# Nanobody variants against a Schizosaccharomyces GSKIP domain protein

The target was a GSKIP domain-containing protein from Schizosaccharomyces, and the sequence used may represent a single domain of it. The site was mostly helical, combining a stretch near the N-terminus with helices toward the C-terminus.

Target sequence: MSNQQYQIELENAYCEFRNGLKEMSKKEDYLKVVTNEQVEATLAWENGEWVWEEQQGEGEEVELKKRFPTCESALLTMSPSFQRWFHNQLASRLSSLAQ

Starting nanobody (VHH): QVQLVESGGGLVQAGDSLRLSCAASGRTLRYYLDGWFRQALGKEREFVAVIYSADGRMYYTDSVKGRFTISRDNAKNTVYLQMNSLKPEDTAVYYCARINVGRFPLRSLNKDNVYWGQGTQVTVSS

Residues are numbered sequentially along each chain, not by an antibody scheme. All structures and binding effects here are model predictions, and experiments might show something different.

The nanobody began with CDR3 against target E9 to F17 and W85 to L97, CDR2 near target L76 and H87, and its framework against target A91 to Q99. Each variant was made from, and compared with, the parent sequence, meaning the best design up to that point. All substitutions were in the binder.

## R107→S

Binding to the target, given R107→S, was predicted to rise. The CDR3 arginine had hydrogen-bonded to target N12 and lain against target E16, which its backbone also bonded. Serine gave up N12 but kept the backbone bond and added a hydrogen bond of its own to E16. A short hydroxyl probably secured this glutamate with less flexibility to restrain. The variant became the parent sequence.

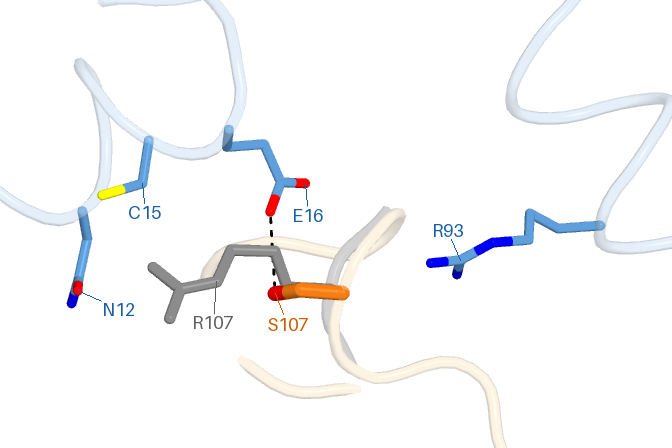
R107→S is shown near target N12, E16 and R93, with the old side chain gray, the new one orange and target residues blue. Each close-up shows one of several predicted models, with close polar atoms joined by dashes; only those that persist from model to model count as bonds in the text.

## L33→K and L106→K

Predicted binding after L33→K and L106→K was much weaker, and the complex could not be modelled with confidence. L33 in CDR1 had only grazed target L90 and L94, whereas L106 in CDR3 had nestled among target W85, F86, Q89 and L90. A charge in that largely nonpolar spot was plausibly costly, though the two lysines were not tested separately.

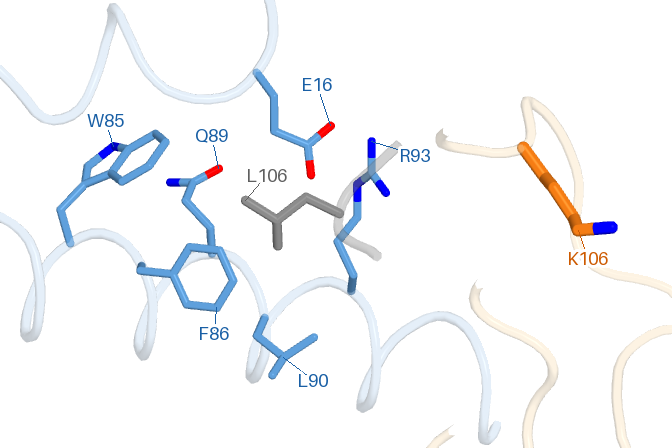
L106→K is shown near target W85, F86, Q89 and L90, with the variant overlaid on the earlier pose.

## D55→E and P105→I

According to the structural model, D55→E with P105→I increased binding. In CDR2, the aspartate had lacked a steady contact, and glutamate just reached target P69 and S73. In CDR3, proline had skimmed target E16 and F86, while isoleucine packed against E72 and F86.

Binder Y52 also gained contact with target F86 and H87, including a hydrogen bond to H87, as binder Y59 left F86 and L90. Better coverage of the aromatic surface may explain the gain, but neither substitution was isolated. Both entered the parent sequence.

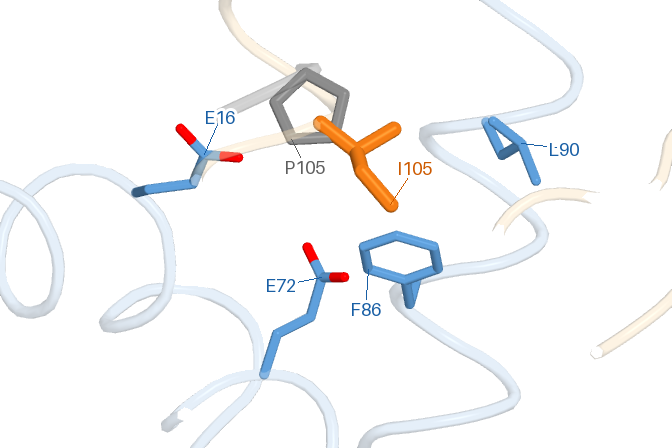
P105→I is shown with target E16, E72, F86 and L90.

## Y59→F, R103→Y and N110→A

Binding was predicted to drop given Y59→F, R103→Y and N110→A. Phenylalanine in CDR2 kept the tyrosine's contact with target H87 and added L90 and A91. In CDR3, position 110 remained marginal to target L97, while tyrosine at 103 lost the arginine's salt bridge to target E9. Binder F104 lost E9 too, so a loosened hold on that glutamate was one possible cause. The parent sequence was kept.

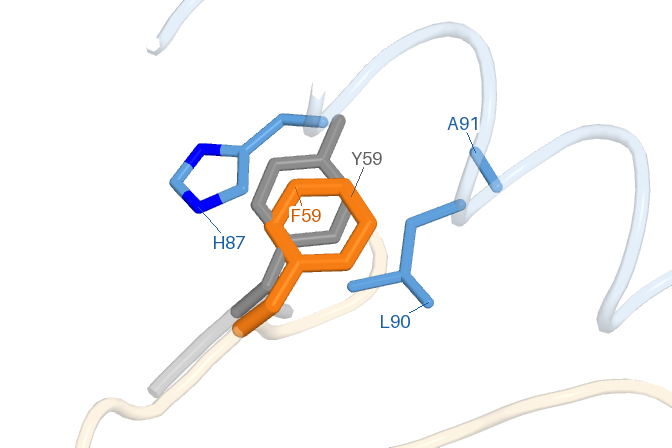
Y59→F is shown with target H87, L90 and A91.

## Y59→Q

Modelled binding after Y59→Q was weaker. Glutamine still lay against target H87, but binder Y52 lost its packing on target F86 and H87 and its hydrogen bond. The ring at 59 may have helped hold Y52 in place, so the effect seemed to extend beyond the substituted residue.

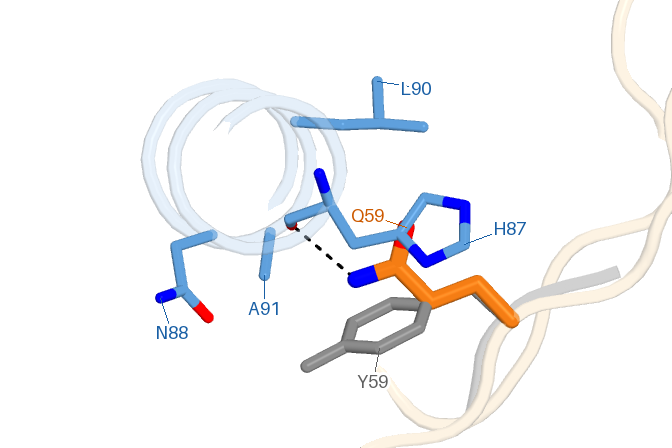
Y59→Q is shown with target H87, N88, L90 and A91.

## F104→P

In the structural model, F104→P decreased binding. The CDR3 phenylalanine had spanned target E9, N12, A13, E16 and F17, whereas proline reached only N12 and E16. Its small ring apparently could not cover this helix face, and it may also have constrained the loop.

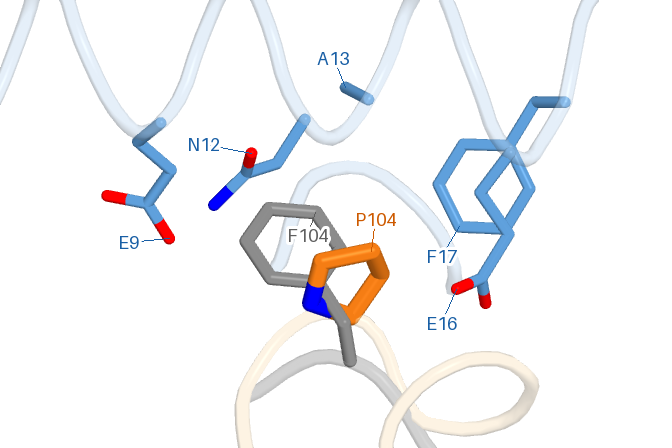
F104→P is shown with target E9, N12, A13, E16 and F17.

## R57→L and Y59→G

With R57→L and Y59→G, binding was predicted to drop sharply. Leucine in CDR2 preserved the contact with target L76 but could not make the arginine's hydrogen bond to T77. Glycine left only faint contact with target Q83 and H87. The framework contacts shifted as well, with binder F47 moving from target L94 to H87 and binder E44 bonding to target S95 instead of Q99. Together, the substitutions seemed to reseat the nanobody.

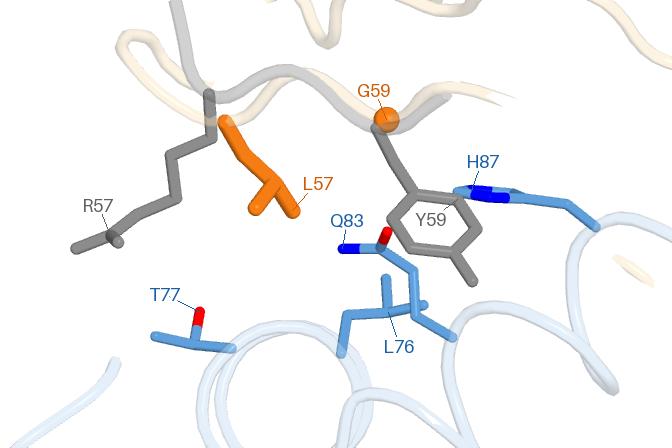
R57→L and Y59→G are shown near target L76, T77, Q83 and H87, with the old binder overlaid on the new pose.

## Y59→L, I99→F and F104→V

Computed binding after Y59→L, I99→F and F104→V was weaker. Leucine kept target H87 and added L90 and A91, and phenylalanine at 99 in CDR3 firmed up a light contact with target L94. Valine, however, held only target E16 and F17, losing E9, N12 and A13. Binder F37, V114 and W116 also lost contacts along the target's last helix. The result was consistent with a need for bulk at 104, without isolating it.

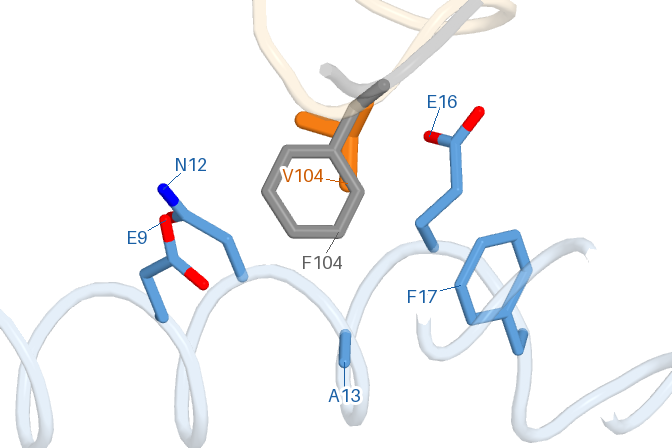
F104→V is shown with target E9, N12, A13, E16 and F17.

## Y59→S

The model indicated that Y59→S decreased binding. Serine hardly reached target H87 and L90, and binder Y52 again came away from target F86 and H87. As with glutamine, a polar side chain without the ring seemed unable to sustain this part of CDR2.

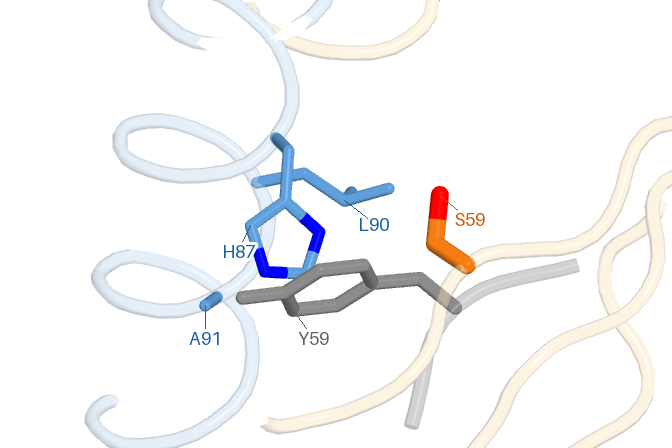
Y59→S is shown with target H87, L90 and A91.

## L106→Y

Predicted binding, given L106→Y, dropped steeply. Tyrosine retained the backbone hydrogen bonds to target E16 and R93 and added hydrogen bonds to Q89 and R93, but it lost the leucine's packing against W85, F86 and L90. The ring was probably too large for the leucine's niche, and the new polar contacts did not compensate.

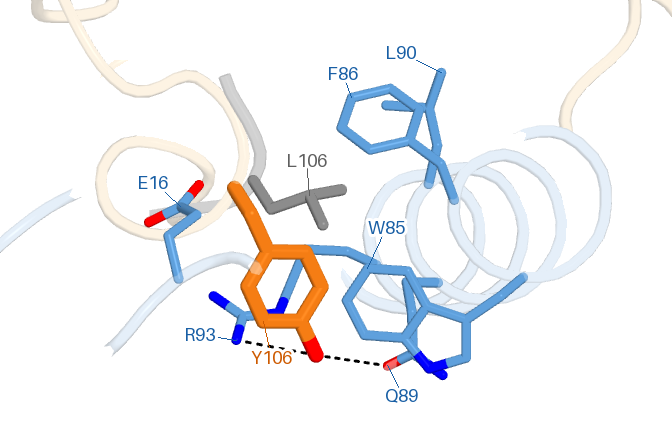
L106→Y is shown with target E16, W85, F86, Q89, L90 and R93.

## I105→K and L106→N

Binding after I105→K and L106→N was predicted to be far weaker, with no reliable placement of the nanobody. Both original side chains had rested against target F86. Putting a charge and an amide there likely removed the loop's hydrophobic anchoring, although their separate effects were unknown.

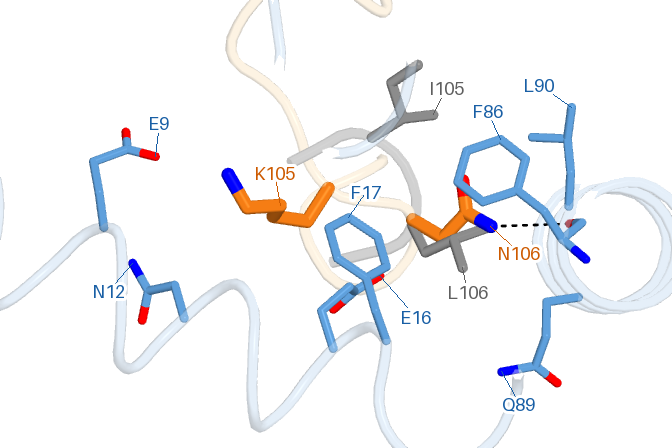
I105→K and L106→N are shown near target E16, F86, Q89 and L90.

## L33→Y and K111→Q

According to the model, L33→Y with K111→Q decreased binding. Tyrosine made fuller contact with target L90 than leucine had. In CDR3, lysine had packed against target L97, probably through its long aliphatic stem, while glutamine merely brushed S96, L97 and Q99. Binder Y52 lost target F86 and H87 even with Y59 present. Either loss could have contributed.

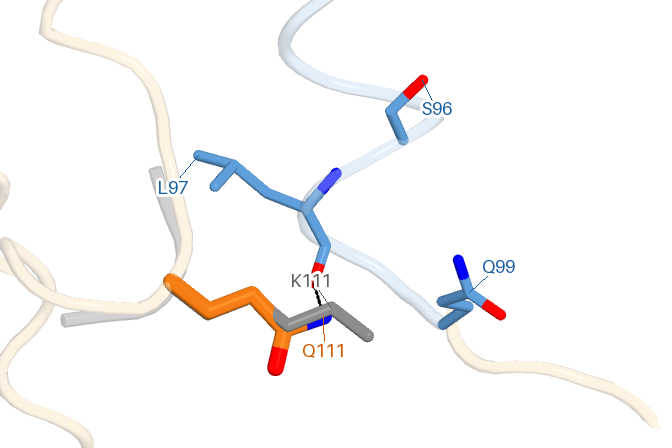
K111→Q is shown with target S96, L97 and Q99.

## E55→Y, Y59→H and K111→Y

Given E55→Y, Y59→H and K111→Y, modelled binding dropped substantially. Tyrosine at 55 settled against target P69 and T70. Histidine kept target H87, hydrogen-bonded to it and added F86 and L90. However, binder Y52 lost its hold on target F86 and H87, and tyrosine at 111 only skimmed target L97. With several gains alongside these losses, the contacts did not fully explain the size of the drop.

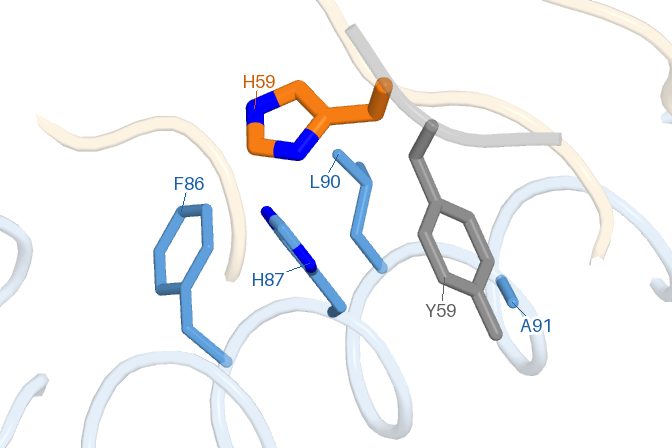
Y59→H is shown with target F86, H87, L90 and A91.

## E55→R, F104→L and L106→V

Predicted binding after E55→R, F104→L and L106→V was much weaker. Neither R55 nor L104 made a steady contact, leaving the phenylalanine's patch on the first target helix uncovered. Valine touched target F86, L90 and R93 but lost W85, Q89 and both backbone hydrogen bonds. Binder I105 also left target E72 and F86. Hydrophobicity alone seemed insufficient for this loop, with size and shape mattering too.

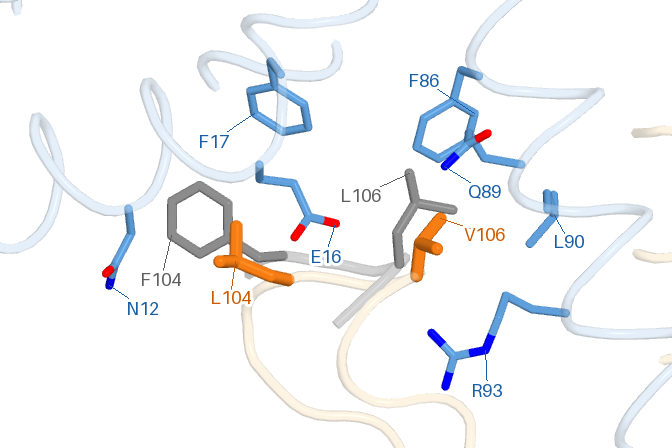
F104→L and L106→V are shown near target E16, F17, F86, L90 and R93.

## T28→P, N110→S and N113→G

In the model, T28→P, N110→S and N113→G together increased binding. Positions 28 in CDR1 and 113 in CDR3 had no steady target contact before or after, and 110 stayed at the fringe of target L97. Elsewhere, binder Y52 gained target L76, binder R57 bonded to the backbone of target S73, and binder I105 lost target E72.

The substituted residues' own contacts did not explain the gain. Proline and glycine may have altered the loops' preferred shapes. All three substitutions entered the parent sequence.

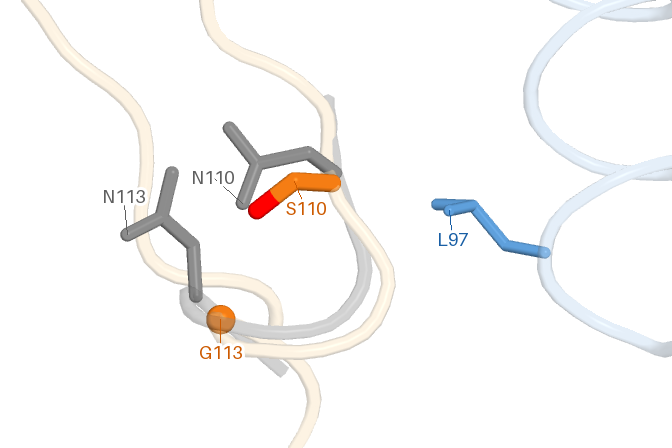
N110→S and N113→G are shown with target L97.

## R103→L and I105→E

Binding, given R103→L and I105→E, was predicted to fall sharply. Leucine could not form the salt bridge to target E9. Glutamate left the isoleucine's place against target F86 and hydrogen-bonded to target N12, which put its negative charge close to target E16. Binder F104 lost target N12, A13 and E16. Removing a positive charge and adding a negative one probably suited this acidic region poorly.

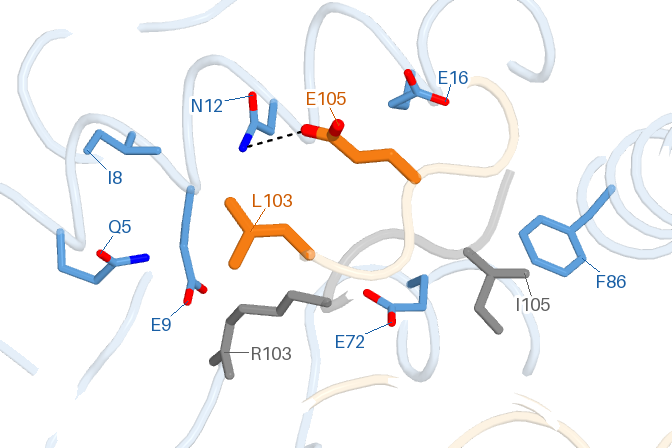
R103→L and I105→E are shown near target E9, N12, E16 and F86.

## L33→F, Y59→F and L106→Y

Modelled binding after L33→F, Y59→F and L106→Y was far weaker. Position 33 still only grazed target L90, while F59 kept target H87 and A91 and added L90. Tyrosine at 106 lay against target Q89 and R93, without the leucine's backbone bonds or its contacts with W85, F86 and L90. Since L106→Y alone had caused a large predicted loss, it was the likeliest cause. The parent sequence was kept.

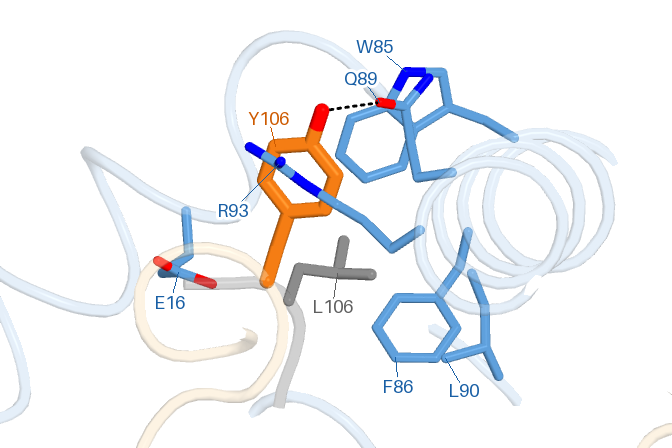
L106→Y is shown with target E16, W85, F86, Q89, L90 and R93.

## The resulting design

The best design carried T28→P, D55→E, P105→I, R107→S, N110→S and N113→G. It was predicted to bind much better than the starting nanobody, and its interface was modelled with confidence.

Final sequence: QVQLVESGGGLVQAGDSLRLSCAASGRPLRYYLDGWFRQALGKEREFVAVIYSAEGRMYYTDSVKGRFTISRDNAKNTVYLQMNSLKPEDTAVYYCARINVGRFILSSLSKDGVYWGQGTQVTVSS

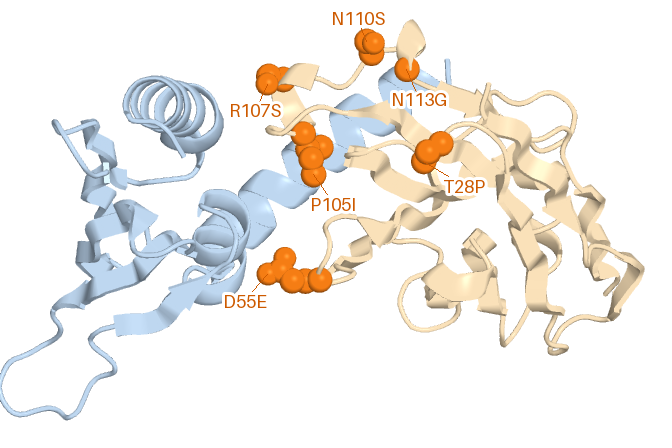
The whole complex is shown with the target pale blue, the binder pale orange and side chains that differ from the start as orange spheres.

## What the predictions favored

The predictions favored a closely fitted hydrophobic core in CDR3: a broad ring at 104 over target A13 and F17, isoleucine at 105 against target F86, and leucine at 106 among target W85, F86 and L90. Flanking it were a positive charge at 103 for target E9 and a small hydroxyl at 107 for target E16.

In CDR2, they favored tyrosines at 52 and 59 around target H87, with arginine at 57 bonding to target S73 and T77. Binder F37, F47, V50, L109 and the stem of K111 covered the hydrophobic strip of target L94, L97 and A98. The preferences at 57, 103 and 111 rested on combined substitutions and were less certain.

The changes to avoid were smaller side chains at 104, polar, smaller or bulkier ones at 106, charges at 105, and anything that pulled binder Y52 off target H87. Extra contacts at the substituted position often came with weaker predicted binding when these core contacts were lost.